The target was acyl carrier protein.

Target sequence: MSNTDILHAVADIVHEVAGVDPAEVTAEKSFTDDLGVDSLSMVEITVAVEDRFEVRIPDDQVAELRTVGGVVNYIDGHR

Starting minibinder sequence: SRRRRILARVGEKLMSLLKSGRGLFAGISPEAVDNIVDAFEDVGDDPAKVREAIETLERLAAEDPENADAYDLYIAYLRRILEELEQ

A model of the two together, with the target as the first chain:
């Protein structure tokens, strides 16, 4: 799965959880500051990412994954 | 269902984050942590117990503005659970 494919899957997850238009979900966007994702939705996205990509995101990484690109890079690095 | 499996894992993640005191939960008082853990202890998938837990946490949040954001997060989660149980 390419980084473009990962980004599209993440964008679909963000849309499903938080209602954000997938076209707005680009690598430079911050979940909270740019996309308006609240704290509960951020945890849901994290869990959905773990489920979809069969990866584990440790608790201390959750706070560090503030941007869409950060999540995409994490998935790419741990697949 | 996949939705319910995801929500169960969200609850596990939220409890782990609360107990570790990391990220969003840095600086939460030990008393607030205990109150949230206690409210979650027996809810299971019983809508009445989920409602009781929500009411308890809402009261605790009103009495403790310093930790209200933490209480509100767990309240939001329990409301999501209640919605799933009542579908």
């Amino acid at each position: 799965m390419s980084n473009t494919d990962i980004l599209h899957a993440v964008a679909d997850i963000v849309h499903e959880v938080a209602g954000v238009d997938p076209a707005e979900v680009t690598a430079e966007k911050s979940f909270t500051d740019d996309l308006g994702v609240d704290s509960l939705s951020m945890v849901e996205i994290t869990v959905a990412v773990e489920d979809r990509f069969e990866v584990r995101i440790p608790d201390d990484q959750v706070a560090e994954l503030r941007t869409v690109g950060g999540v995409v890079n994490y998935i790419d690095g741990h697949r | 269902s996949r939705r319910r499996r995801i929500l169960a894992r969200v609850g596990e993640k939220l409890m782990s984050l609360l107990k570790s005191g990391r990220g969003l939960f840095a600086g939460i008082s030990p008393e607030a942590v205990d109150n949230i853990v206690d409210a979650f202890e027996d809810v299971g998938d019983d809508p009445a117990k989920v409602r009781e837990a929500i009411e308890t946490l809402e009261r605790l949040a009103a009495e403790d503005p310093e930790n209200a954001d933490a209480y509100d997060l767990y309240i939001a989660y329990l409301r999501r659970i209640l919605e799933e149980l009542e579908q």

All structures and changes in binding described here were predicted by computation, not measured.

In the first trial, I6L+R80L seemed to leave predicted complex formation about where the starting design had it. In the binder's first helix, Leu6 kept isoleucine's contact with target Asp51 but lost Val47. In its fourth helix, Leu80 exchanged a salt bridge to target Glu44 for packing against Leu40, while binder Arg5 lost its bridge to target Asp51. Neither edit was kept.

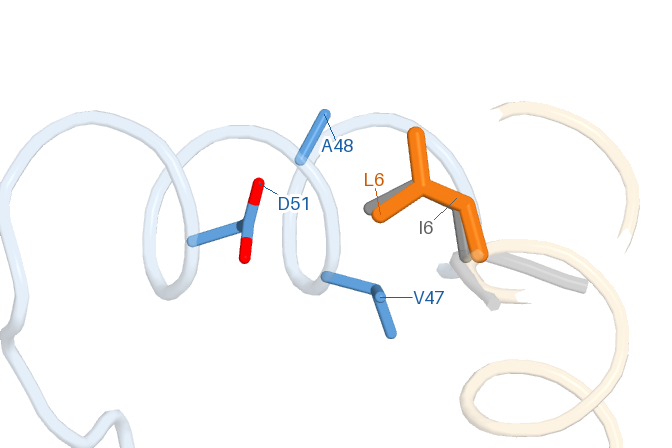
I6L is shown beside target Val47, Ala48 and Asp51, with the old side chain gray, the new one orange and target residues blue. The close-ups each come from a single predicted structure, whose polar contacts are dashed; the discussion ignores those that don't recur across predictions.

The second trial, L60N, moved predicted binding in neither direction. This third-helix position made no lasting contact with the target as either leucine or asparagine, which may explain the indifference. The starting design remained the running best.

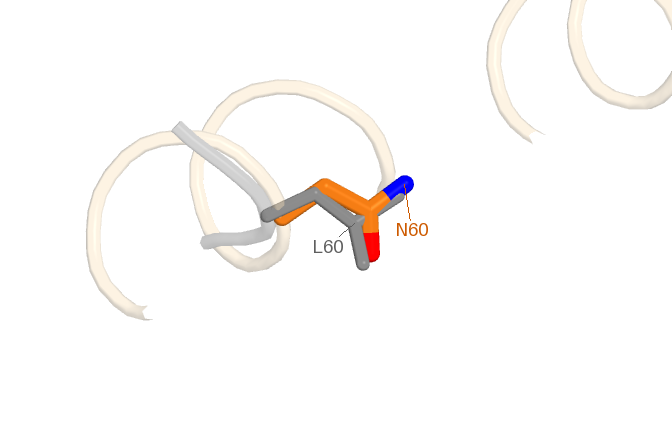
L60N is shown with no target residue near enough to draw.

The third trial, R5Y+R9N+S20K, was a loser for predicted binding and was dropped. Binder Arg5 had paired with target Asp51, and binder Arg9 with both Glu50 and Asp51; their neutral replacements only grazed the target. Farther along the first helix, Lys20 gained a salt bridge to target Asp59, which apparently could not make up for the lost charge pairs.

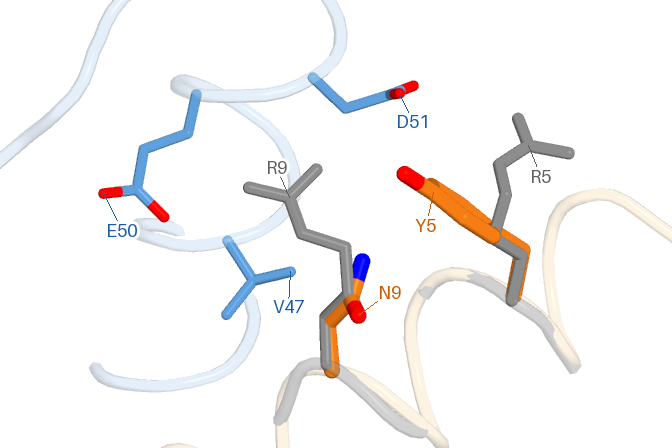
R9N and R5Y are shown with target Val47, Glu50 and Asp51.

Computed affinity following V10T+K13L+L73I, the fourth trial, was roughly maintained. Lys13, in the binder's first helix, had formed salt bridges to target Glu50 and Asp59 and a hydrogen bond to the backbone of Ile57. Leucine gave these up and lay against target Val43, Thr46 and Val62. Binder Thr10 lost valine's packing on target Val47, and binder Ile73 lost leucine's on target Leu40. Gains and losses may have cancelled, and the edits were set aside.

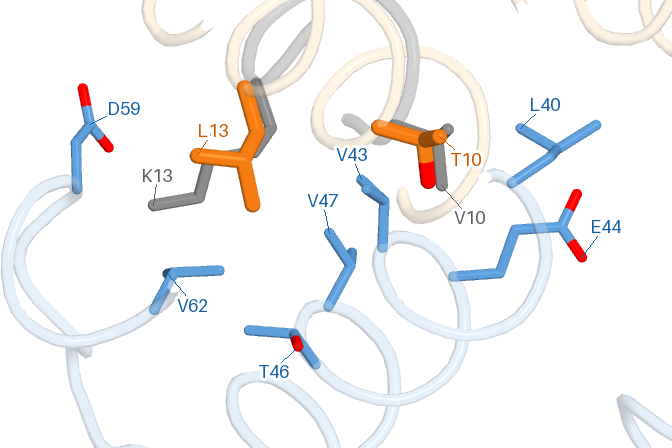
K13L and V10T are shown among target residues including Val43, Thr46, Val47 and Val62.

In the fifth trial, S20K+L24P was favorable for predicted binding and became the running best. Binder Ser20 had hardly reached target Asp59, whereas the longer, positive lysine lay against it and formed a salt bridge. In the following binder loop, Pro24 only brushed target Ser39, as leucine had. Proline restricts the backbone and might have steadied the loop, but this trial could not apportion the credit.

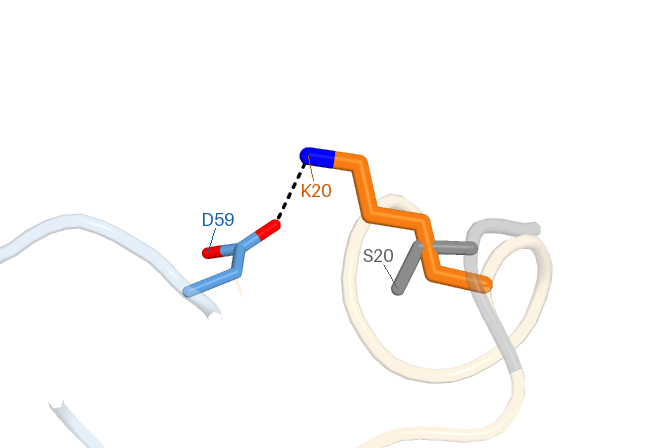
S20K is shown beside target Asp59.

The sixth trial suggested that Y77H would make the binder less potent in modelled binding, and it was discarded. Histidine, in the fourth helix, still met target Leu40, though neighboring binder Leu73 lost contact with target Ser39. The smaller, more polar ring probably covered the target's leucine less well.

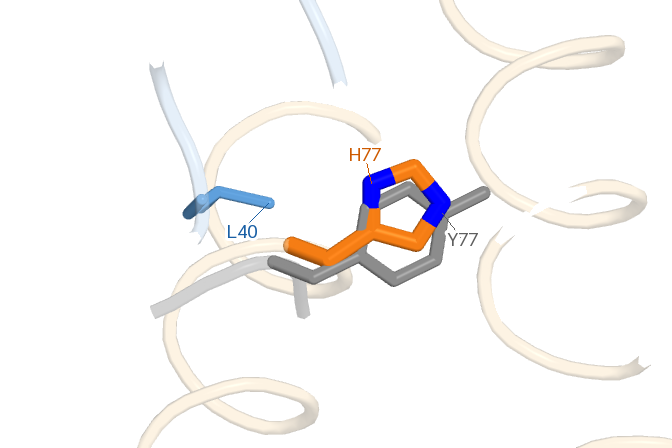
Y77H is shown beside target Leu40.

Relative to the running best, P24L in the seventh trial seemed to disfavor predicted complex formation. The restored leucine rested against target Ser39 more fully than proline had, so the contacts did not explain the decline. The reversal did isolate a benefit of binder Pro24, plausibly through loop shape, and proline stayed.

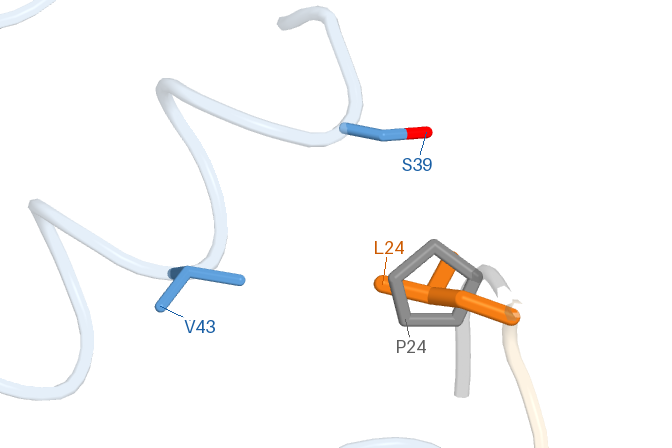
P24L is shown with target Ser39 and Val43.

For Y77M, the eighth trial, the direction of predicted binding was steeply downward. Methionine still touched target Leu40, and binder Pro24 even gained contact with target Ser39, so the contacts alone gave no reason. Since histidine had cost less, a rigid aromatic ring may have suited this site better than a flexible chain. Tyrosine was retained.

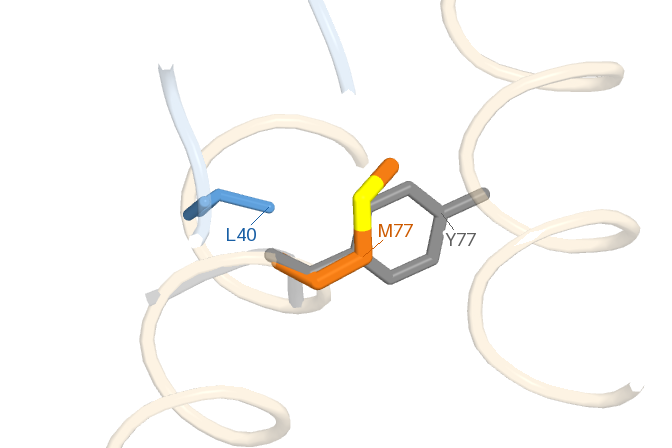
Y77M is shown beside target Leu40.

The ninth trial, I6R, could be called neutral for predicted binding and was not kept. Arginine abandoned isoleucine's packing against target Val47 and Asp51 to pair with target Glu16. Binder Arg2 and Arg5 lost their bridges to target Asp51, so the new attraction seemed only to replace old ones.

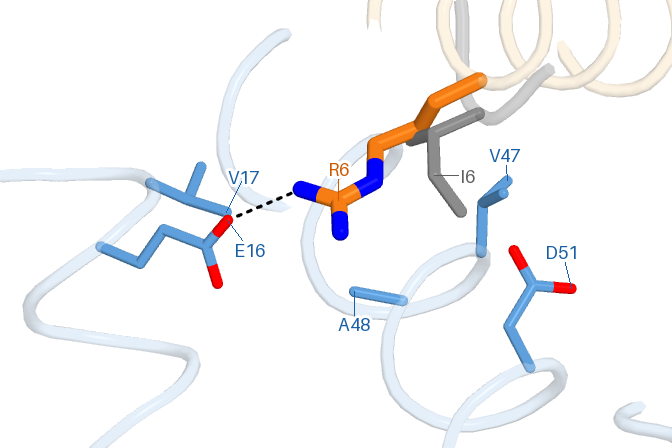
I6R is shown among target residues including Glu16, Val47 and Asp51.

Modelled affinity also held roughly steady after S16R in the tenth trial. In the first helix, serine's hydrogen bond to target Asp59 gave way to packing and a salt bridge, while binder Lys20 stopped packing there. Already served by the binder's lysines, that carboxylate perhaps had little to offer another cation. Serine stayed.

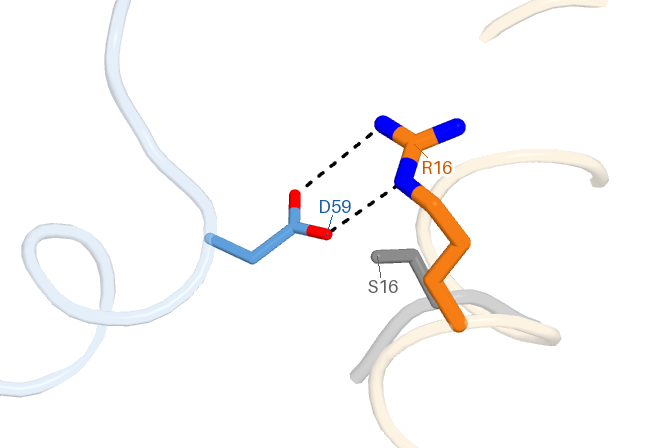
S16R is shown beside target Asp59.

In the eleventh trial, R22L was favorable for computed binding and joined the running best. Arg22, in the binder's loop, had by then only a glancing contact with target Asp60, whereas leucine settled against target Asp59. Even beside acidic residues, a compact side chain that packed was apparently worth more than a loosely engaged positive charge.

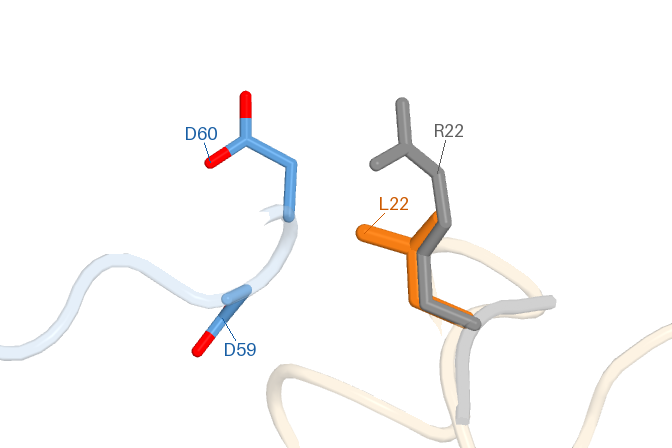
R22L is shown with target Asp59 and Asp60.

The twelfth trial, V10F+G23S, was predicted to render the binder less potent at binding, and was rejected. Binder Val10 had sat against target Glu44 and Val47; phenylalanine met Leu40, Val43 and Glu44 instead. Although other contacts appeared, binder Ile6 and Arg9 lost target Val47, and binder Tyr77 lost target Leu40, suggesting that the bulky ring shifted the helices. Binder Ser23 only skimmed target Ala63, like glycine, but a cost to the loop could not be excluded.

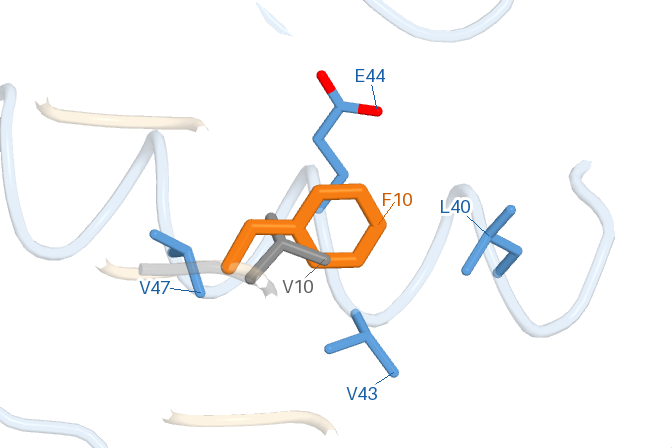
V10F is shown with target Leu40, Val43, Glu44 and Val47.

Against the running best, K13L+S16Y in the thirteenth trial appeared to disfavor modelled complex formation. Binder Leu13 again traded polar bonds for packing, here against target Val43, Thr46, Asp59 and Val62. Binder Tyr16 lay against target Asp59 and Asp60 without serine's hydrogen bond, while binder Leu17 and Lys20 lost their packing on that same Asp59. Crowding by tyrosine was one possible cause, though the edits were not separated. Both were dropped.

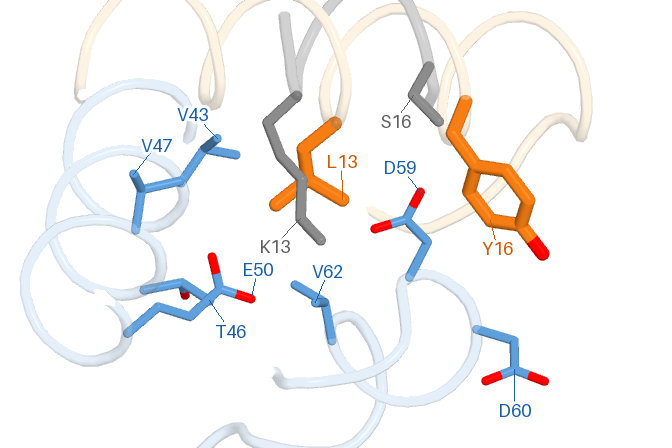
K13L and S16Y are shown among target residues including Val43, Thr46, Asp59 and Asp60.

For I6L+R9N+K13L, the fourteenth trial, the direction of predicted binding was upward, and all three edits were carried forward. The salt bridges of binder Arg9 and Lys13 disappeared, yet all three new side chains kept contact with target Val47. Leu13 also covered target Val43 and Thr46, and binder Val10 gained target Val43. Closer nonpolar packing, with less charge to strip of water, may have outweighed the lost bridges. Each edit had appeared earlier in a neutral or losing combination, so the benefit seemed to depend on context.

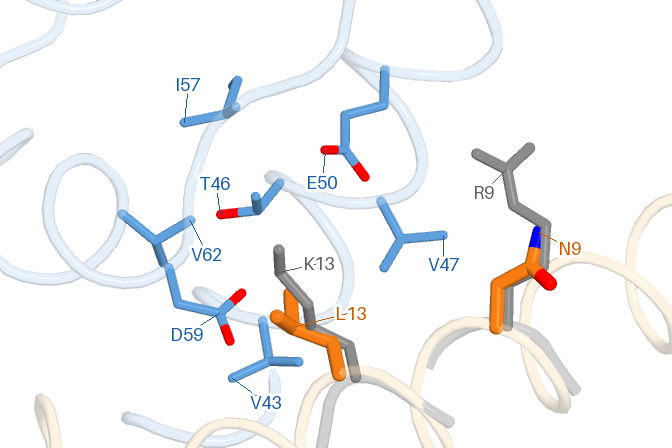
K13L and R9N are shown among target residues including Val43, Thr46, Val47 and Glu50.

The fifteenth trial, N9R+L13K+A26G, counted as a loser for predicted binding and was not kept. The restored arginine and lysine recovered their salt bridges, but binder Arg2, Arg5 and Leu6 all lost their hold on target Asp51. Binder loop position 26 had no stable target contact before or after. The returning charges may have displaced other useful interactions, although glycine could also have loosened the loop.

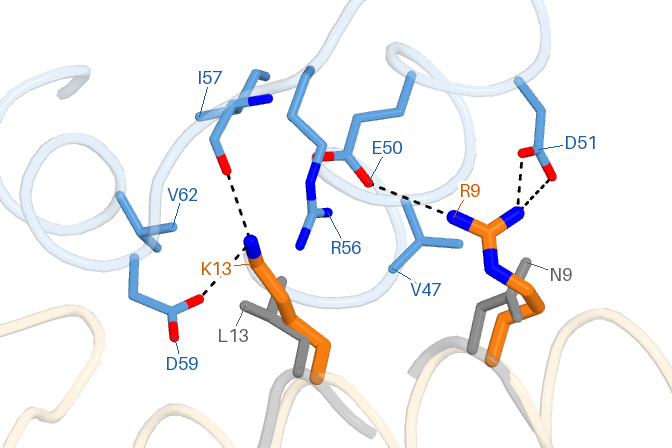
L13K and N9R are shown among target residues including Glu50, Asp51, Ile57 and Asp59.

Expected affinity following N9R+V10T, the sixteenth trial, stayed near that of the running best, which was retained. Binder Arg9 paired with target Glu50, while the more polar Thr10 only grazed the target's Val43, Glu44 and Val47, where valine had packed. Binder Leu13 and Leu22 widened their contacts. That arginine was tolerated here hinted, without proving it, that the previous decline owed more to L13K or A26G.

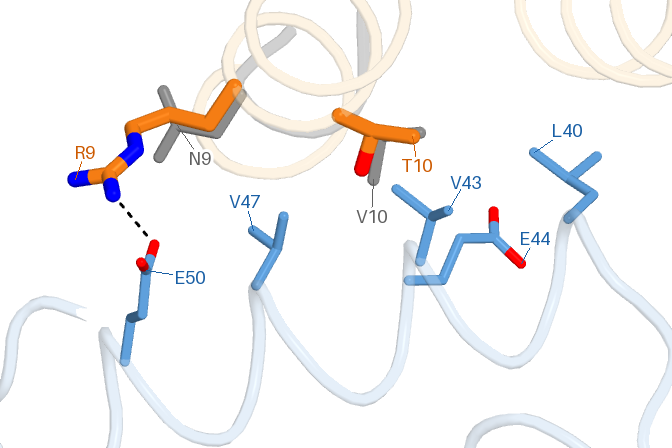
V10T and N9R are shown among target residues including Val43, Glu44, Val47 and Glu50.

The best design overall came from the fourteenth trial and carried I6L+R9N+K13L+S20K+R22L+L24P. It was predicted to bind far better than the starting design, with a confidently modelled interface.

Final sequence: SRRRRLLANVGELLMSLLKKGLGPFAGISPEAVDNIVDAFEDVGDDPAKVREAIETLERLAAEDPENADAYDLYIAYLRRILEELEQ

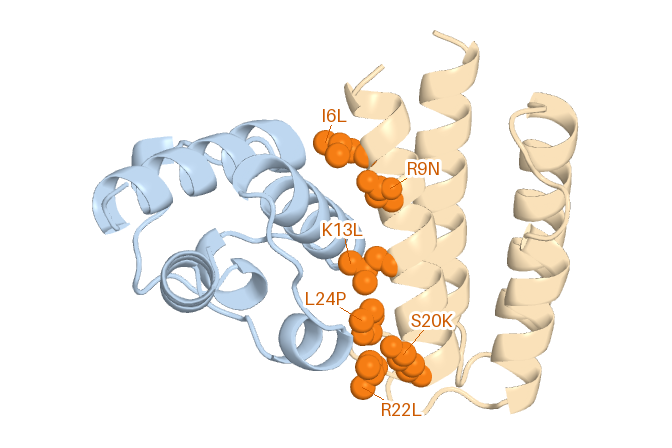
The whole final complex is shown with the target pale blue, the binder pale orange and side chains that differ from the start as orange spheres.

Against this target, the predictions favored a first helix with a mostly nonpolar center and charged ends. Medium-sized aliphatic side chains, the binder's Leu6, Val10, Leu13 and Leu14, covered target Val43, Thr46 and Val47, with Leu13 succeeding in the company of binder Leu6 and Asn9. At one end, binder Arg2 and Arg5 paired with target Asp51. At the other, target Asp59 took a hydrogen bond from binder Ser16, a salt bridge from Lys20 and packing from Leu17 and Leu22. The predictions also preferred proline at binder loop position 24 and tyrosine at 77, which joined Leu73 over target Leu40. They argued against replacing that tyrosine, especially with methionine, and against combinations that put bulky aromatics at binder positions 10 or 16. Extra salt bridges brought no predicted gain when they came at the expense of existing contacts.